Student: The target is a transcriptional repressor from a Bacteroidia bacterium: MDVHKHILRDKISTGGLKVTPQRVAILETLVQMKNHPTADNIYSKLQKQQPNISLGTVYKTLETLATHGIINKVNTDTGLLRYDAITENHHHLICIDKQDISDYFDQDLDRLLTEYFTHHPIPGFTIKHLKLHIIGSFTRNHKH

The starting nanobody is: EVQLVESGGGLVQAGGSLRLSCVASGIDVRSSLLAWYRQPPGNERDWVATIFEPFTRYADSVKGRFTVSRDNAKNTLYLQMNSLEPEDTATYYCWDFRNDIWGQGTLVTVSS

Here is the predicted structure of the unmutated complex.
Amino acid sequence: MDVHKHILRDKISTGGLKVTPQRVAILETLVQMKNHPTADNIYSKLQKQQPNISLGTVYKTLETLATHGIINKVNTDTGLLRYDAITENHHHLICIDKQDISDYFDQDLDRLLTEYFTHHPIPGFTIKHLKLHIIGSFTRNHKH
Amino acid sequence: EVQLVESGGGLVQAGGSLRLSCVASGIDVRSSLLAWYRQPPGNERDWVATIFEPFTRYADSVKGRFTVSRDNAKNTLYLQMNSLEPEDTATYYCWDFRNDIWGQGTLVTVSS
Repeated sequence: MDVHKHILRDKISTGGLKVTPQRVAILETLVQMKNHPTADNIYSKLQKQQPNISLGTVYKTLETLATHGIINKVNTDTGLLRYDAITENHHHLICIDKQDISDYFDQDLDRLLTEYFTHHPIPGFTIKHLKLHIIGSFTRNHKH
Repeated sequence: EVQLVESGGGLVQAGGSLRLSCVASGIDVRSSLLAWYRQPPGNERDWVATIFEPFTRYADSVKGRFTVSRDNAKNTLYLQMNSLEPEDTATYYCWDFRNDIWGQGTLVTVSS
């Protein structure tokens, strides 16, 4: 049953792009992967099923998907560009020990941040969204 | 260590309503592509609904009657079933695309 491919096609078309097998395959690969993969990580996984695909094509497709809001880019101080299939606003935990990036969802934090800037507006500036990079490390009893 | 546990099945009269739950562990339902399937007695497993933020998709046979949703705090996927018909009698399963993991299922019986 190709049920997941239909919802991926919806995501692409709602972003204003023509639905092609290559765009679906790259998006599907990103959705399958844990962590926030680089273009190289996605290429390596997809190449097992599509050996003729180029890294350039994967990179170009990811950039197009990101430009149309279908996926997000995750920029870090480490310099490597990573990709995230989750477009809902959220935060990231950045582990300094392992170069790992985790998704962090916290509605209470989002509400707190919104309330703060309601009472402390930045003069002449309109906030569109707030994304935190929460930098630290996991304790010995908590593994990712 | 991904685990899905369905519950909420039971016996209900035609026209009635029922809400199924799928409690997840080892994944975050907020960031997952998840689906409901059902298997009528003696038949193949049929697709019911899929959710992947912000999109949902439904089989034609359940459109307008069933609603899939999530409770992120409880890491739980729901299937709200309204206007139930005897043809909806089945064991209902939740499914996680990333890990290809199924729950054990929960039986729904709709009497006429």

Every structure and binding effect here comes from computed models of the complex, not from measurement.

The first mutant combines R30H, S31G and R57P. Binder R30 lies against target F105, S31 against target I86, and R57 forms a salt bridge with target D10. What happens?

Tutor: Predicted affinity falls steeply, with no reliable binding pose. The lost charge pair or altered loop shapes could be responsible, but the swaps cannot be separated. The starting design remains the parent, the one we build on.

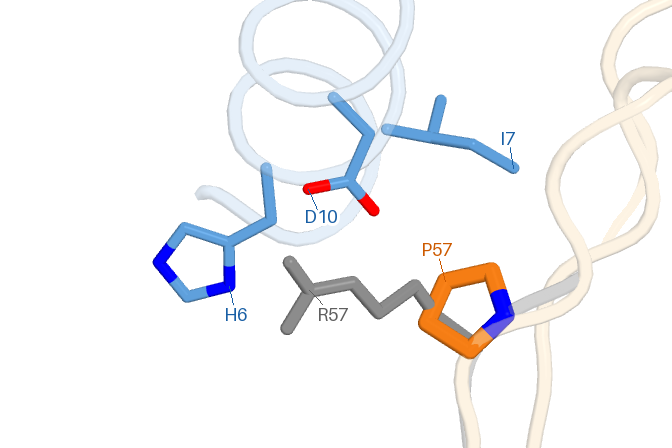
R57P is overlaid on the parent's pose, with the old side chain gray, the new one orange, and target H6, I7 and D10 blue. Dashes in these pictures mark polar contacts in a single prediction; the text follows the consensus of the predictions, so the two can differ.

Student: What about F52L, R57L and R98Q? In CDR2, F52 touches target I7, L8, K11 and V31, and R57 pairs with target D10. In CDR3, R98 meets target Q32 and K34 and hydrogen-bonds to V31's backbone.

Tutor: Again predicted affinity falls far, and the binder's placement is uncertain. All three side chains shrink, which may weaken several contacts at once.

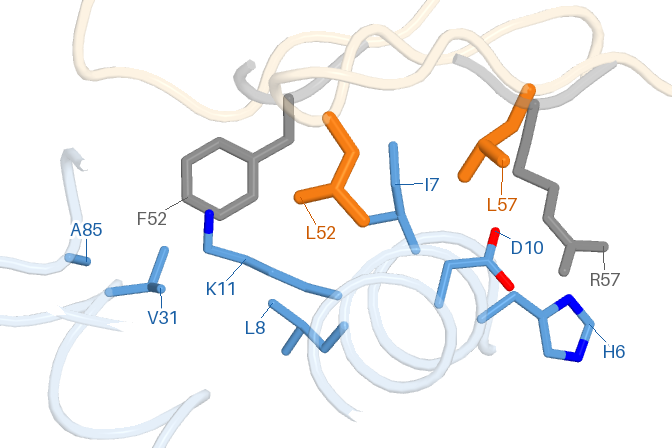
F52L and R57L are overlaid on the parent's pose near target H6, I7, L8, D10, K11 and V31.

Student: And D28N, in CDR1? Binder D28 only grazes target F105.

Tutor: Predicted affinity rises, and this becomes the parent. N28 makes no lasting contact, but binder S31 now reaches target F105. Removing the charge may help the loop settle beside that ring.

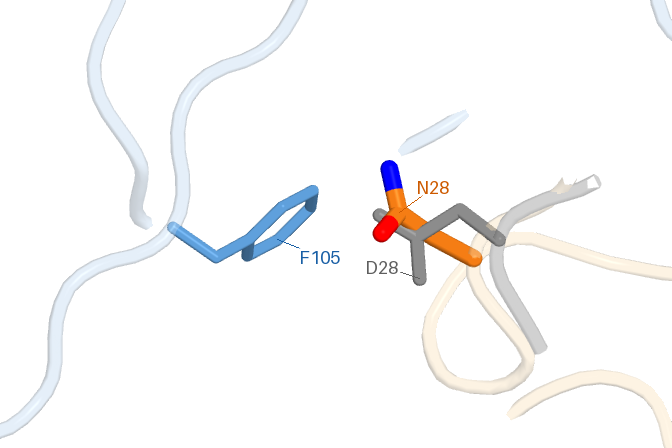
D28N is shown with target F105.

Student: What does R57L do alone? Here binder R57 rests on target H6 and I7 while pairing with D10.

Tutor: It causes a large fall in predicted affinity, leaving no dependable pose. This parent seems to rely on the arginine, perhaps for its salt bridge.

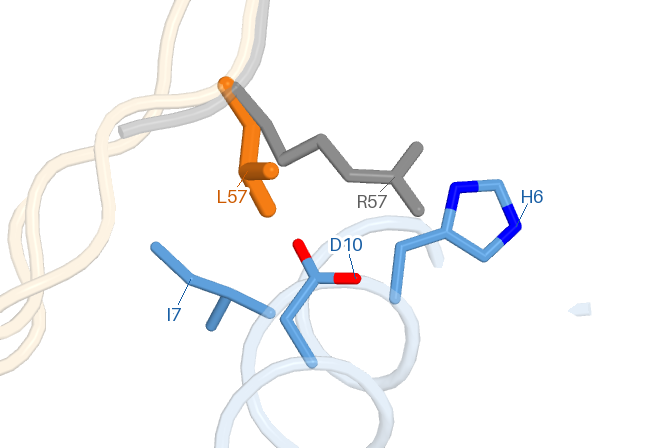
R57L is overlaid on the parent's pose beside target H6, I7 and D10.

Student: F55P replaces a CDR2 ring lying across target I7, D10, K11 and T14. How does it fare?

Tutor: Predicted affinity falls sharply, and no convincing complex emerges. Proline probably cannot cover that stretch of helix, and may distort the loop.

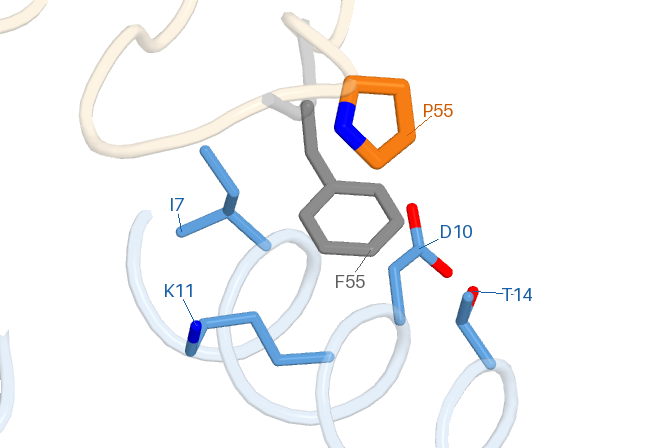
F55P is shown with target I7, D10, K11 and T14.

Student: Next come R30T, L33A and R98Y. Binder R30 touches target F105 and pairs with E88, L33 meets target H4 and I7, and R98 meets target Q32 and K34.

Tutor: The fall in predicted affinity is large, with the pose unresolved. Alanine could leave a hydrophobic gap and threonine cannot keep the salt bridge, though neither effect is isolated.

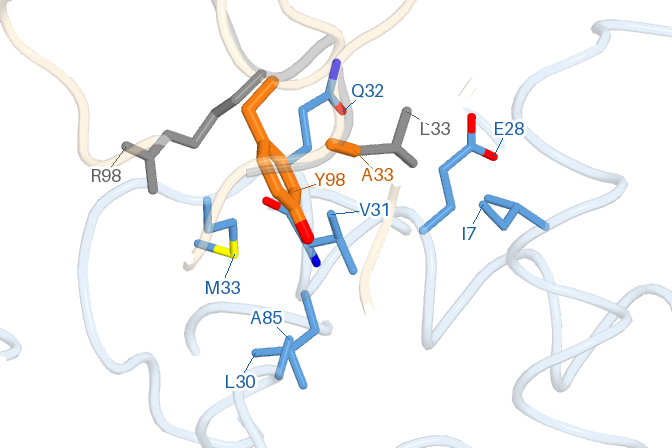
R98Y and L33A are overlaid on the parent's pose near target I7, E28, V31 and Q32.

Student: How about S31W, L33S and F52W? Binder S31 contacts target I86 and F105, L33 target H4 and I7, and F52 target I7, L8, K11 and V31.

Tutor: Predicted affinity falls a long way, without a trustworthy pose. Two tryptophans may crowd the interface while serine removes nonpolar surface.

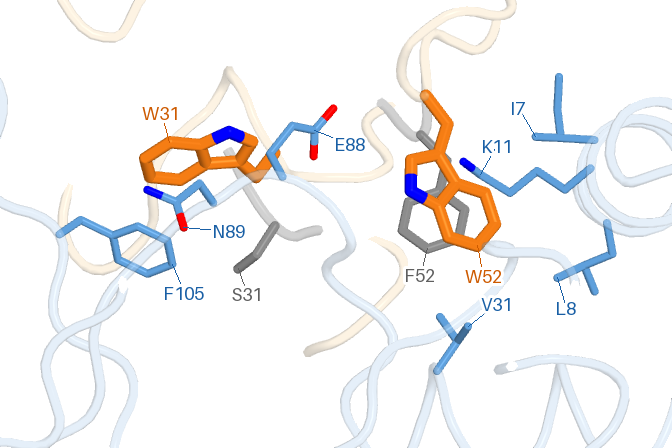
F52W and S31W are shown with target I7, L8, K11, V31, E88 and F105.

Student: And F52W alone, at that same patch of target I7, L8, K11 and V31?

Tutor: Predicted affinity falls, though less severely. W52 keeps those neighbors and adds target L27, while target H4 trades binder L33 for W95. The bigger ring may shift the surrounding fit, so an extra contact need not help.

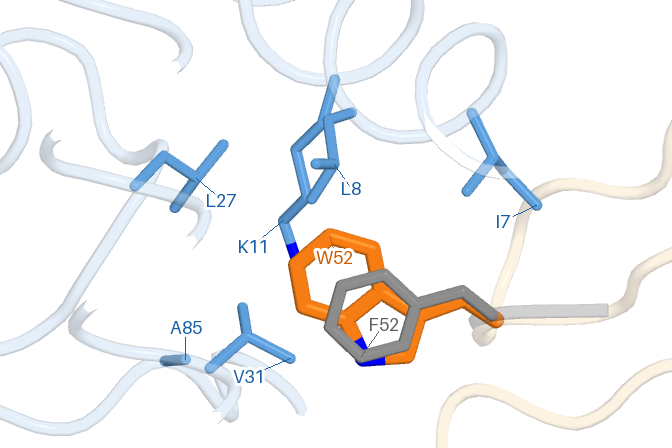
F52W is shown with target I7, L8, K11, L27 and V31.

Student: Consider S31L, F55Y and F97G. Binder S31 touches target I86 and F105, F55 spans target I7, D10, K11 and T14, and CDR3's F97 meets target H4, E28, V31 and Q32.

Tutor: Predicted affinity falls heavily, and the binder has no clear placement. Losing the F97 ring is a plausible cause, but the other swaps may contribute.

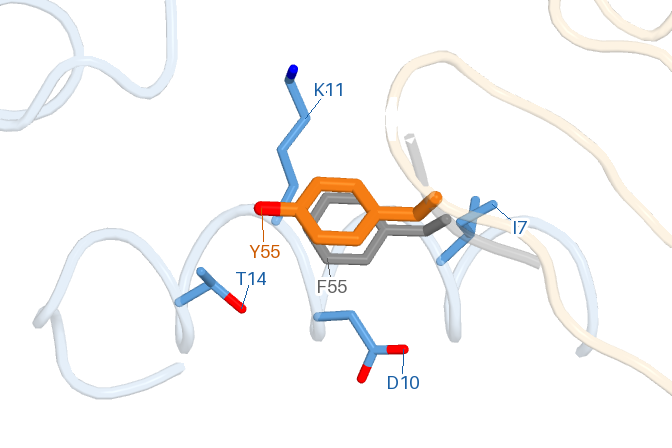
F55Y is shown with target I7, D10, K11 and T14.

Student: What about R98Q alone? Binder R98 lies against target Q32 and K34.

Tutor: Predicted affinity rises, and the parent takes on Q98. It touches target V31 and K34 and hydrogen-bonds to V31's backbone. Elsewhere, binder F52 reaches target I86, and binder E53 gains a salt bridge to target K11 and a hydrogen bond to T87's backbone. A neutral amide probably suits the positive K34 better than arginine does.

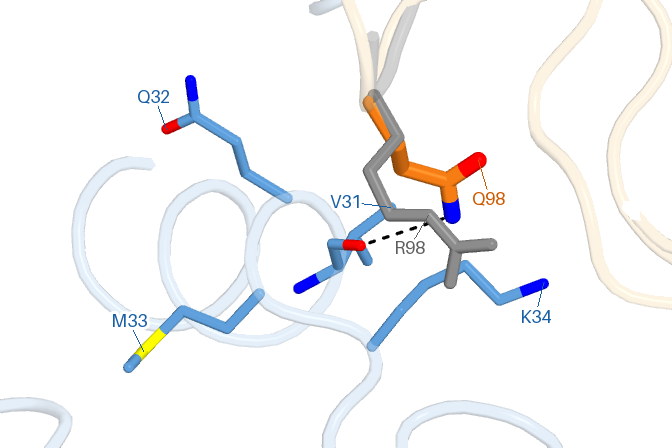
R98Q is shown with target V31, Q32, M33 and K34.

Student: And S31P? Binder S31 now hydrogen-bonds to target K34, besides touching I86 and F105.

Tutor: That brings a fall in predicted affinity. Proline keeps both nonpolar contacts but loses the hydrogen bond, and the recent gains at binder F52 and E53 disappear. Its rigid backbone may suit this loop poorly.

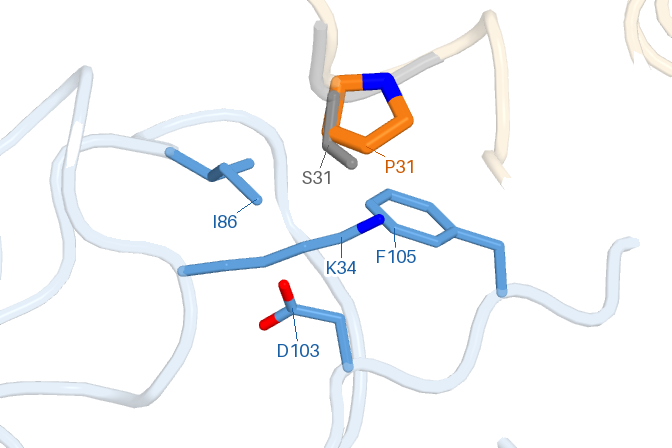
S31P is shown with target K34, I86, D103 and F105.

Student: What if S31L comes with P54G and N99D? Binder S31 has those same contacts, while P54 in CDR2 and N99 in CDR3 have no persistent ones.

Tutor: Predicted affinity rises, and all three carry forward. L31 lies against target I86, D103 and F105, D99 forms a salt bridge with target K34, and binder E53 adds a hydrogen bond to target E88's backbone. Fuller packing and charge pairing may outweigh the lost serine bond, but no single swap can take the credit.

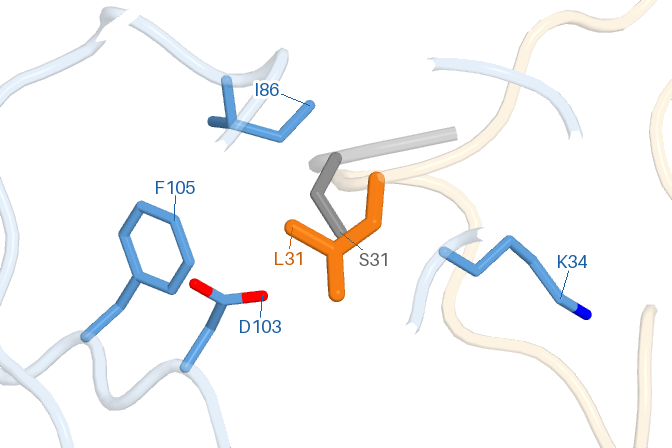
S31L is shown with target K34, I86, D103 and F105.

Student: T56V changes a CDR2 residue that just brushes target I7. What follows?

Tutor: Predicted affinity holds about level, so the parent stays. Binder L33 picks up target H4, but valine also only skims I7, probably too lightly to matter.

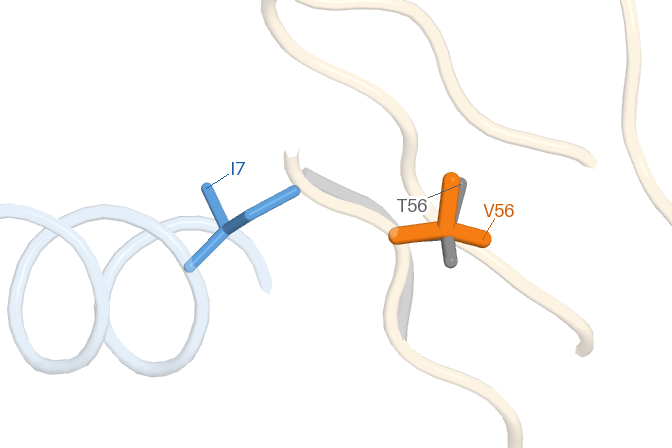
T56V is shown with target I7.

Student: What does R57L do in this parent, where binder R57 touches target H6 and pairs with D10?

Tutor: This time predicted affinity is essentially unchanged, and the parent is kept. L57 gives up the salt bridge and rests on target H6 and I7, while binder L33 exchanges target V31 for H4. Contacts acquired since the earlier attempt may make the arginine dispensable.

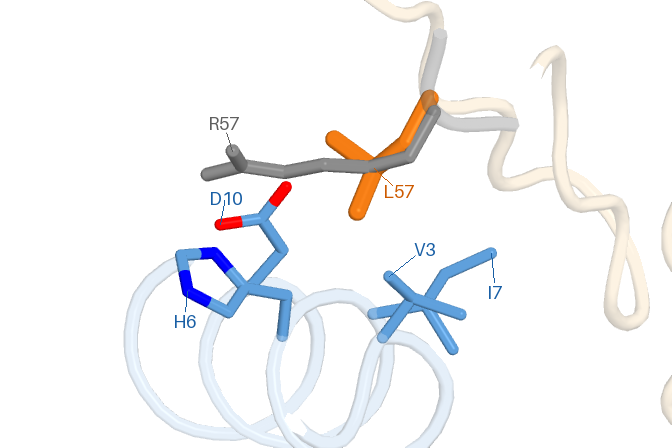
R57L is shown with target V3, H6, I7 and D10.

Student: And R57L together with V29I and S32L? Binder R57 still meets target H6 and D10, and neither CDR1 residue has a steady partner.

Tutor: Together they raise predicted affinity, giving a new parent. L57 lies on target H6 and I7, I29 has no stable contact, and L32 grazes target K34. Binder I27, N28 and L33 gain target K34, F105 and H4 respectively, while L31 loses target I86 and L33 loses target V31. Since R57L alone is neutral here, the CDR1 pair may help by reshaping its loop.

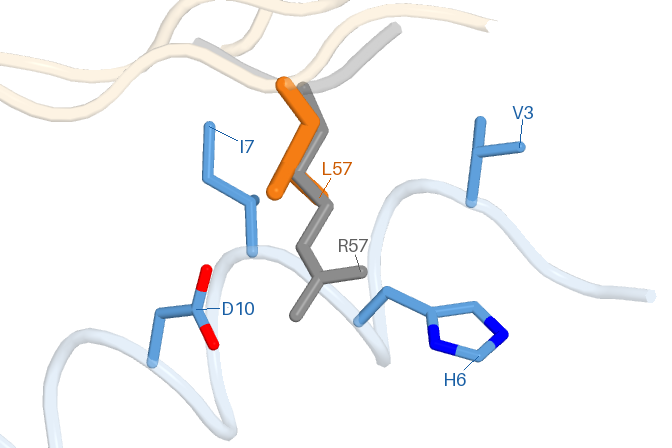
R57L is shown beside target V3, H6, I7 and D10.

Student: What about F55E, Q98R and D99N? Binder F55 covers target I7, D10, K11 and T14, Q98 touches target V31, Q32 and K34, and D99 pairs with that lysine.

Tutor: Predicted affinity falls. E55 hydrogen-bonds to target T14 but puts negative charge beside D10. R98 and N99 both hydrogen-bond to target K34, the arginine to its backbone, yet the salt bridge is gone. Poorer charge matching at either site could explain the result.

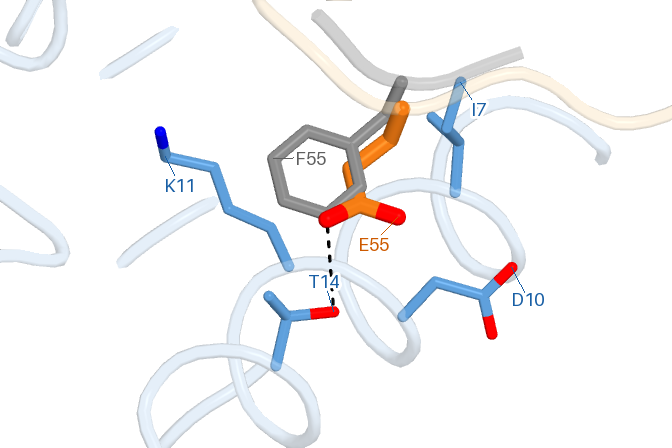
F55E is shown with target I7, D10, K11 and T14.

Student: Which design comes out best overall?

Tutor: The one carrying D28N, V29I, S31L, S32L, P54G, R57L, R98Q and N99D, with a confidently modelled interface and predicted affinity far above the start: EVQLVESGGGLVQAGGSLRLSCVASGINIRLLLLAWYRQPPGNERDWVATIFEGFTLYADSVKGRFTVSRDNAKNTLYLQMNSLEPEDTATYYCWDFQDDIWGQGTLVTVSS

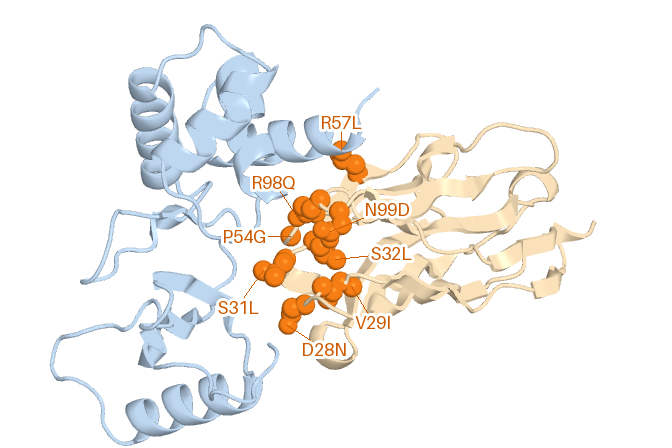
The final complex has the target pale blue and the binder pale orange, with side chains that differ from the start as orange spheres.

Student: What does this target want from a binder?

Tutor: The predictions favor hydrophobic cover for its helices: binder L33, F52 and F55 around target I7, and binder F97 against target H4 and V31. Phenylalanine beats tryptophan at 52 and proline at 55, whereas L33 and F97 change only in combinations, so their roles are less certain.

Around that core, the models favor neutral residues at binder 28 and 31 near target F105, glutamine at 98, and complementary charges: binder E53 with target K11, D99 with target K34, and R30 and R70 with target E88. Binder 57 accepts leucine only in the later parents.

They disfavor proline at binder 31 or 55, extra bulk at 52, and probably like charges beside target D10 or K34.